# Substitutions in a nanobody against a DUF2922 protein

Target, a DUF2922 domain-containing protein from Petrotogaceae: MKRLRMKFYDPVEKKSKTISIDGVIDGLTQDDVEPVMEGLIGVLVPASSLVDEASIVETTTEEIFNLIEN

Starting nanobody: QVQLVESGGGLVQAGGSLKVSCAASGRREHNDLVAWFRQAPGKEREFVSGIDTIITMPYADSVKGRFTISRDNTKNTVSLQMDSLKPEDTAVYYCAAWQHSALHGTGFQKRYYWGQGTQVTVSS

A model of the two together, with the target as the first chain:
Amino acid sequence: MKRLRMKFYDPVEKKSKTISIDGVIDGLTQDDVEPVMEGLIGVLVPASSLVDEASIVETTTEEIFNLIEN
Amino acid sequence: QVQLVESGGGLVQAGGSLKVSCAASGRREHNDLVAWFRQAPGKEREFVSGIDTIITMPYADSVKGRFTISRDNTKNTVSLQMDSLKPEDTAVYYCAAWQHSALHGTGFQKRYYWGQGTQVTVSS
Repeated sequence: MKRLRMKFYDPVEKKSKTISIDGVIDGLTQDDVEPVMEGLIGVLVPASSLVDEASIVETTTEEIFNLIEN
Repeated sequence: QVQLVESGGGLVQAGGSLKVSCAASGRREHNDLVAWFRQAPGKEREFVSGIDTIITMPYADSVKGRFTISRDNTKNTVSLQMDSLKPEDTAVYYCAAWQHSALHGTGFQKRYYWGQGTQVTVSS
């Protein structure tokens, strides 16, 4: 499962806020993500906020052994 | 200018379901990001969710698990399926499109363009 992590910086409050979306597709580009982030300014983060960064977070598990289950 | 028309509002009993839809028309339909907001009497407007062609935005905590936003590209509509409705879901539901300002024609500033709203009333 891939998670989109969108980070905003508010220079007025001098704080960052991150909003995450689960279940995103592969190959998201800046042009895909930036409009979504812009649409959240003044909605889920303060209106003074700036778009800072976005990243994809994916967790994987590698099974090293499984002695009881074939 | 983009024009947004909400439909599907009405009166429903608690526990029921309702689907509201937002149709977009106008000269500048390039931006696919559409969001749903709601405003209950005496309260500030609340973001519910949004969607573009690729990304579904987060749901408000108060509706998470009960509401589902979707897009039908063939009809150029965005819908909000509202299940397990509660009296506190009573509000005017607005759709809004995140688009460039048409005032100057340059497209450097974006803002939400709002529909007129559709009333959803959930009785106990």

The site is largely hydrophobic, combining a helical stretch around target V36, G39 and L40 with neighbouring strands and loops. Initially, the binder's CDR2 reaches target I21, I25 and the helix, its CDR3 meets E38 and G39, and its framework covers V43 and L44.

All structures and outcomes here come from computation, not measurement. Numbering runs sequentially along each chain, without an antibody scheme. Each mutant carries one substitution in the parent, the best design so far.

## 1. M57G

Q: Does M57G strengthen the binder's hold on the target?

A: No, predicted binding is far weaker. In CDR2, M57 lies against target V36 and L40. Glycine removes that side chain and loosens the backbone, and no reliable pose emerges.

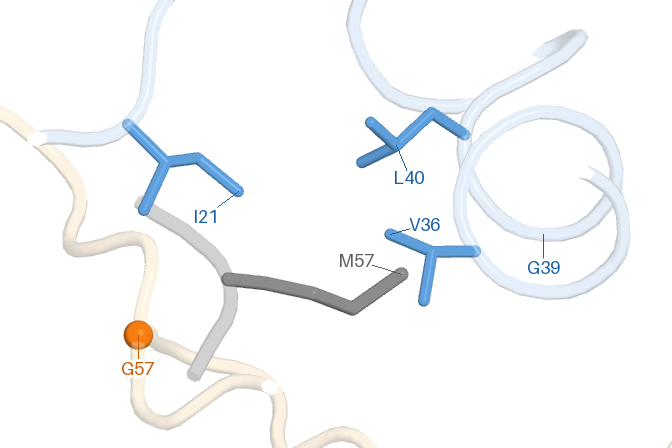
M57G overlaid on the parent's pose near target V36 and L40, with the old side chain gray, the new residue orange and target residues blue. Throughout, dashed lines are the polar contacts of just the one model drawn; the discussion ignores those that don't recur across predictions.

## 2. D52I

Q: Would you expect D52I to bind more tightly or more loosely?

A: Much more loosely, in the prediction. CDR2's D52 only grazes target D32 and V36, yet isoleucine leaves the binder's placement uncertain. Such slight contacts do not explain the loss.

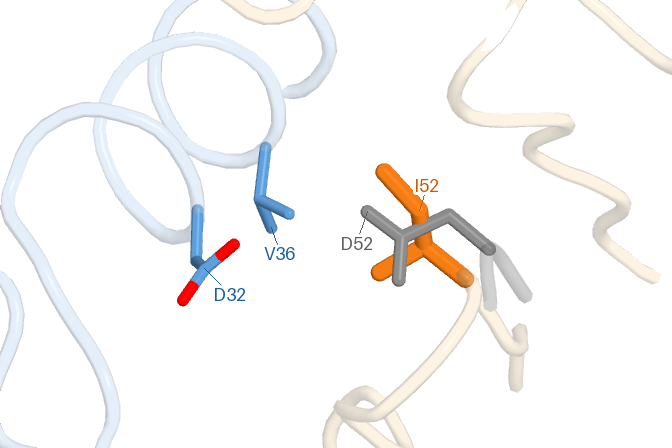
D52I beside target D32 and V36.

## 3. M57A

Q: True or false: M57A would outperform the parent.

A: False, it is predicted to do far worse, with no dependable pose. Alanine's methyl group probably cannot replace methionine's reach toward target V36 and L40.

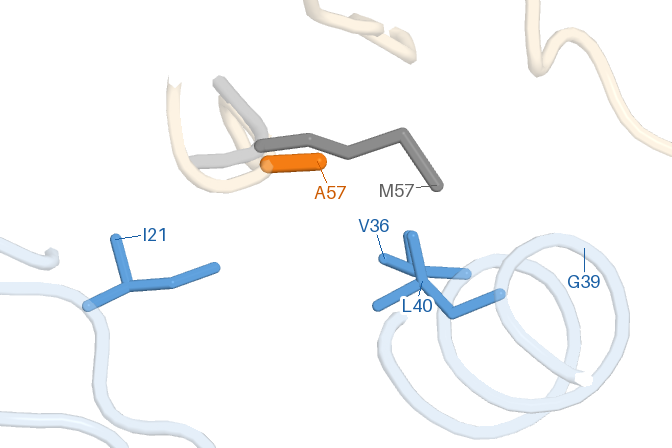
M57A near target I21, V36 and L40.

## 4. P58L

Q: Does P58L strengthen binding?

A: No, computed binding is much weaker. P58 in CDR2 rests on target I21. Leucine is also nonpolar but lacks proline's backbone-restraining ring, and the mutant cannot be placed confidently.

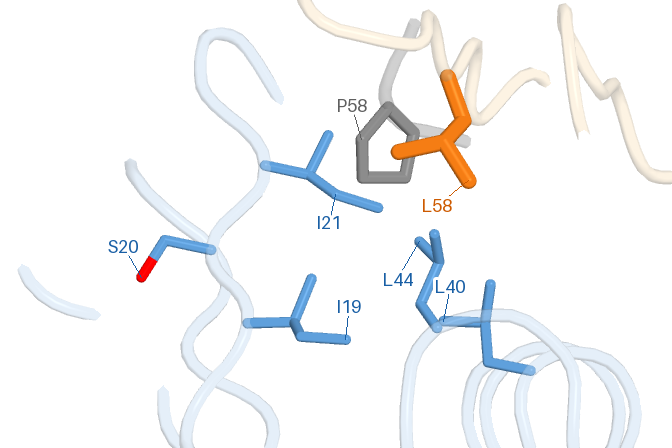
P58L overlaid on the parent's pose near target I19, I21 and L40.

## 5. Y112W

Q: Should Y112W bind more tightly or more loosely?

A: More tightly, the prediction says, and it becomes the parent. Like tyrosine, this CDR3 tryptophan lies against target G39 and hydrogen-bonds to its backbone. Binder W98 also gains a hydrogen bond to the backbone of target P35. Glycine leaves the helix surface exposed, which may suit the broader ring.

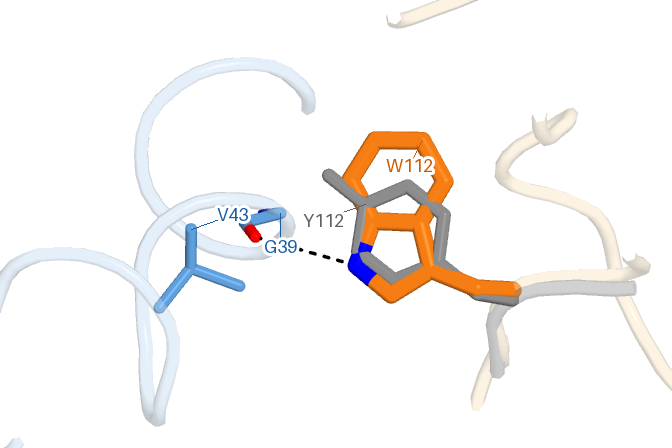
Y112W beside target G39 and V43.

## 6. M57L

Q: True or false: M57L would outperform the parent.

A: True, by a large predicted margin, so L57 joins W112 in the parent. Leucine keeps methionine's contact with target L40, although both it and binder I55 lose target V36. Binder K110 gains contact with target E38. Leucine is less flexible than methionine and may fit this hydrophobic patch more snugly.

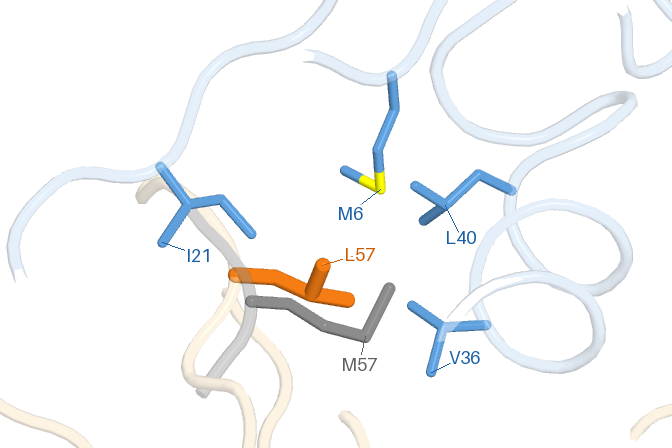
M57L among target M6, I21, V36 and L40.

## 7. L57I

Q: Does L57I tighten the binder's grip?

A: No, modelled binding weakens. Both isomers touch target L40, so the contacts do not distinguish them. Isoleucine branches nearer the backbone, which may fit less well.

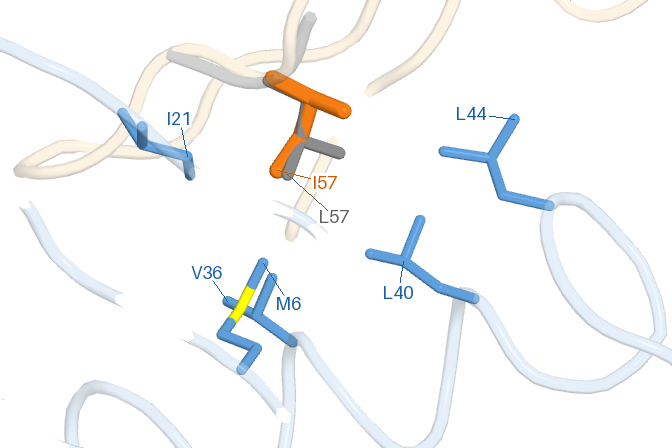
L57I near target V36, L40 and L44.

## 8. P58F

Q: Would P58F bind more tightly or more loosely?

A: Far more loosely, as modelled. In this parent, P58 touches target I19 and I21. Phenylalanine keeps I19 but trades I21 for L44, and the binder sits differently, suggesting that the original arrangement cannot accommodate it.

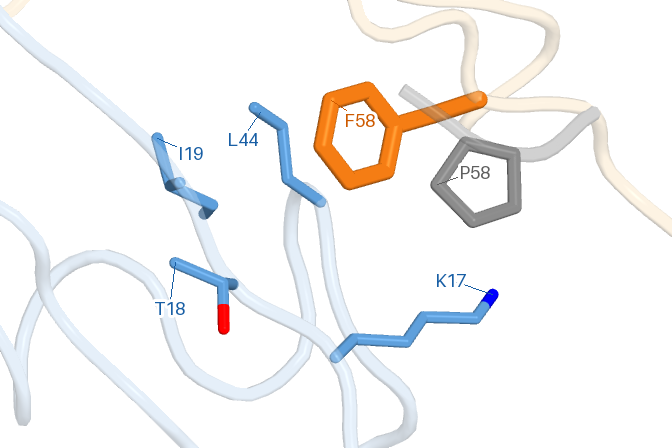
P58F near target I19 and L44, with the parent overlaid on the new pose.

## 9. L57R

Q: True or false: L57R would beat the parent.

A: False, it is predicted to fall far behind, with no trustworthy pose. Arginine brings a charge where leucine meets target L40, and burying it among nonpolar side chains is probably costly.

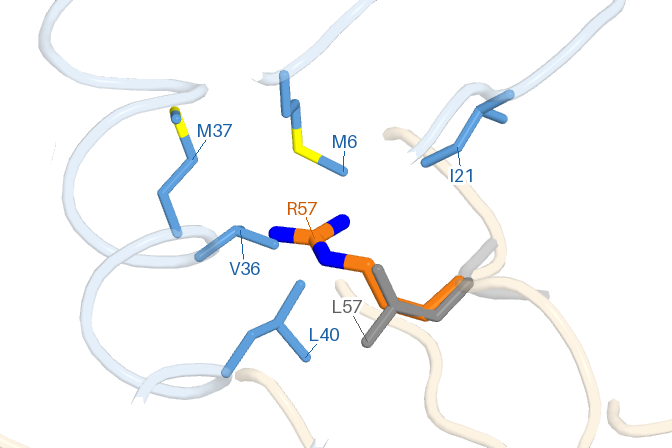
L57R overlaid on the parent's pose near target M6, V36 and L40.

## 10. P58L

Q: Does P58L strengthen binding now that the parent carries L57 and W112?

A: No, predicted binding again drops sharply. Proline's contacts with target I19 and I21 give way to an uncertain pose, so the improved parent does not rescue this substitution.

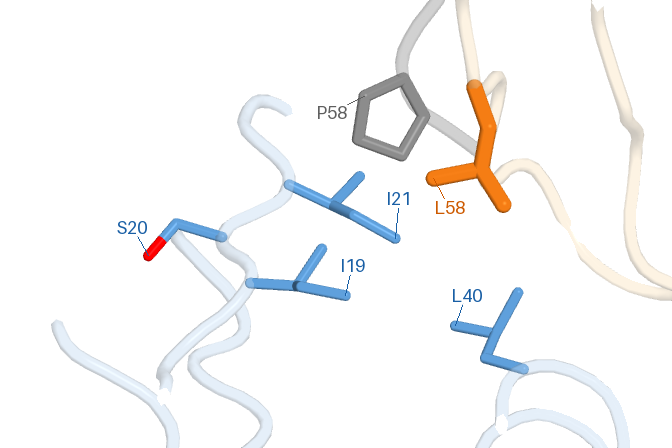
P58L overlaid on the parent's pose near target I19, S20 and I21.

## 11. L33W

Q: Would you expect tighter or looser binding from L33W?

A: Much looser, by computation. L33 in CDR1 touches target V36. Tryptophan keeps that contact, reaches G39 and L40, and hydrogen-bonds to the P35 backbone. These gains do not explain the result, though the bulky ring may crowd the interface.

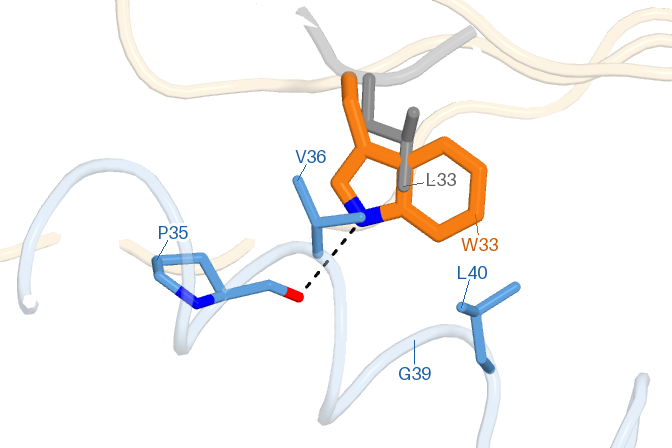
L33W beside target P35, V36, G39 and L40.

## 12. T56L

Q: True or false: T56L would outperform the parent.

A: False, the two roughly tie in the prediction, and the parent stays. Either residue at this CDR2 position only brushes target I21, so leucine probably has little to bury. Binder I55 regains target V36 without clear benefit.

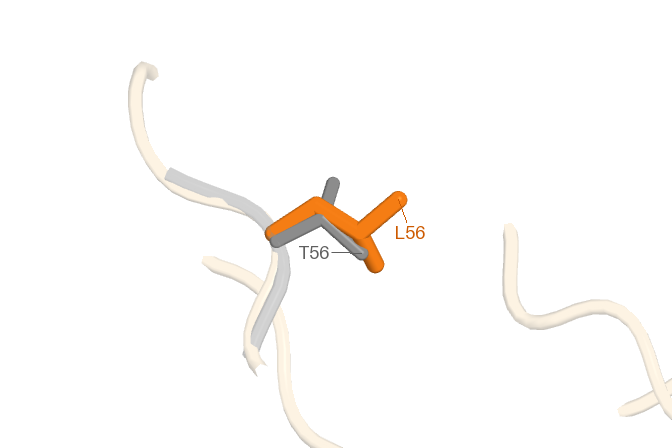
T56L, with no target residue near enough to draw.

## 13. D52P

Q: Does D52P improve the binder's hold?

A: No, it is predicted to be far weaker. Proline makes fuller contact with target V36 than aspartate does. Binder I54 and I55 reach target L28 and I21 respectively, and binder N31 hydrogen-bonds to the backbone of target D31. Since isoleucine also fares badly here, aspartate may support CDR2's shape in a way that target contacts do not reveal.

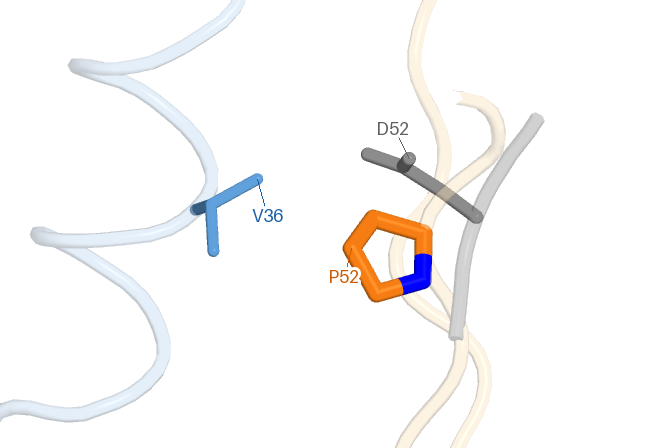
D52P beside target V36.

## 14. P58A

Q: Should P58A bind more tightly or more loosely?

A: Far more loosely, according to the model, which finds no convincing pose. Smaller and larger replacements alike do poorly, suggesting that proline's shape and rigidity matter against target I19 and I21.

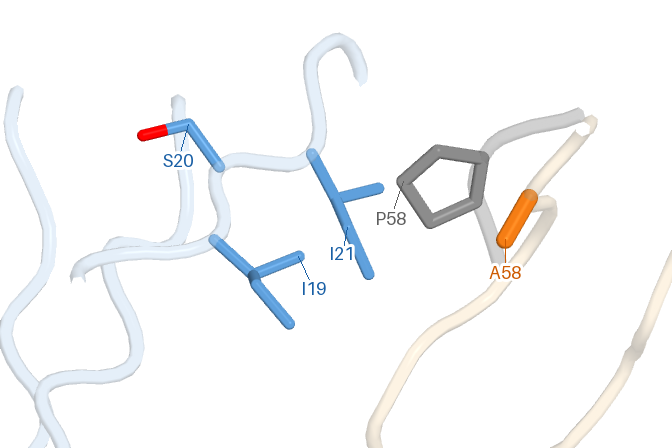
P58A overlaid on the parent's pose near target I19, S20 and I21.

## 15. I54Y

Q: True or false: I54Y would beat the parent.

A: False, predicted binding is about the same, and I54 stays. Tyrosine keeps this CDR2 position's contacts with target I25 and D32 and adds L28. There seems to be room for a ring, but little reward.

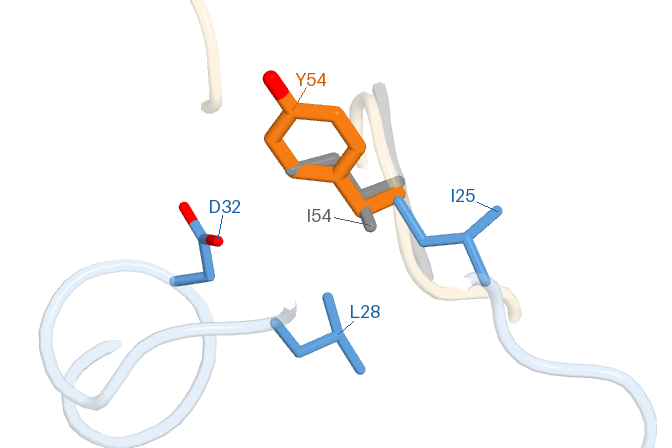
I54Y beside target I25, L28 and D32.

## 16. W98L

Q: Does W98L strengthen binding?

A: No, computed binding is far weaker. In CDR3, W98 covers target E38 and G39 and hydrogen-bonds to the P35 backbone. Leucine, with no side-chain donor, retains only G39. Binder H100 also loses target P35, and binder K110 loses its packing and salt bridge with target E38, so tryptophan may organize the surrounding loop.

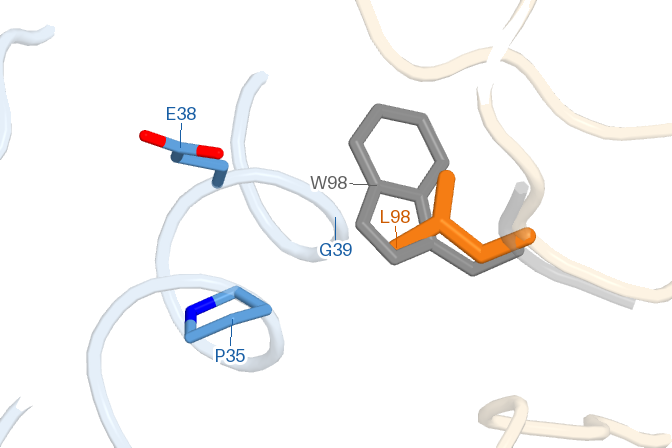
W98L beside target P35, E38 and G39.

## 17. W112Y

Q: Would W112Y bind more tightly or more loosely?

A: Much more loosely, in the prediction. Restoring tyrosine preserves the hydrogen bond to the target G39 backbone, but loses the packing there and the salt bridge from binder K110 to target E38. As with mutant 5, the larger ring appears to support neighbouring CDR3 contacts.

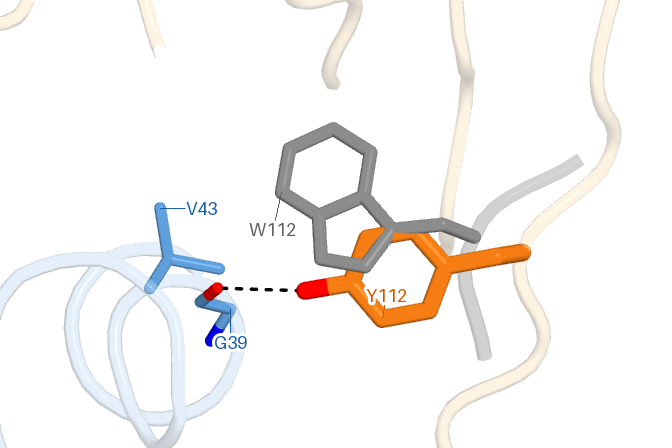
W112Y beside target G39 and V43.

## What this target wants

The best design is mutant 6, carrying Y112W and M57L: QVQLVESGGGLVQAGGSLKVSCAASGRREHNDLVAWFRQAPGKEREFVSGIDTIITLPYADSVKGRFTISRDNTKNTVSLQMDSLKPEDTAVYYCAAWQHSALHGTGFQKRWYWGQGTQVTVSS

It is predicted to bind far better than the starting nanobody, with moderate confidence in the modelled interface.

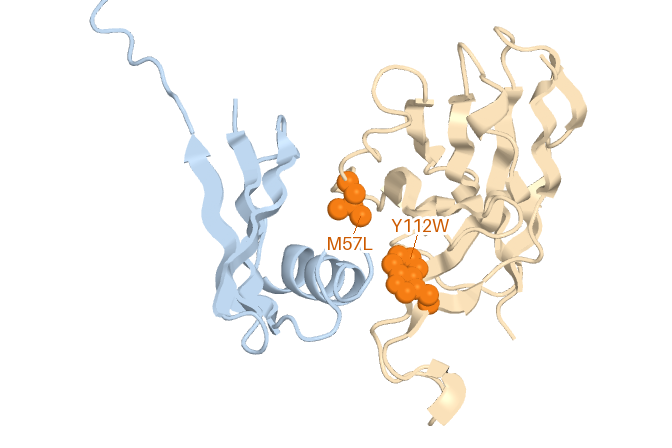
The final complex, with the target pale blue, the binder pale orange and the substituted side chains as orange spheres.

In CDR3, the predictions favor tryptophan at 98 and 112, laying broad rings over target G39 and hydrogen-bonding to the helix backbone. Alongside them, binder H100 meets target P35 and binder K110 pairs with target E38. Those two residues are not substituted here, nor are framework F37 and F47 at the target's V43 and L44 patch.

In CDR2, the predictions favor leucine at 57 against target L40, proline at 58 against target I19 and I21, and aspartate at 52 despite its slight contact. Positions 54 and 56 tolerate the larger residues tried, without gain. In CDR1, leucine at 33 suits target V36 better than tryptophan does.

The predictions argue against tiny, positively charged or beta-branched residues at binder position 57, replacing P58 or D52, shrinking either tryptophan, and adding bulk merely to collect more contacts.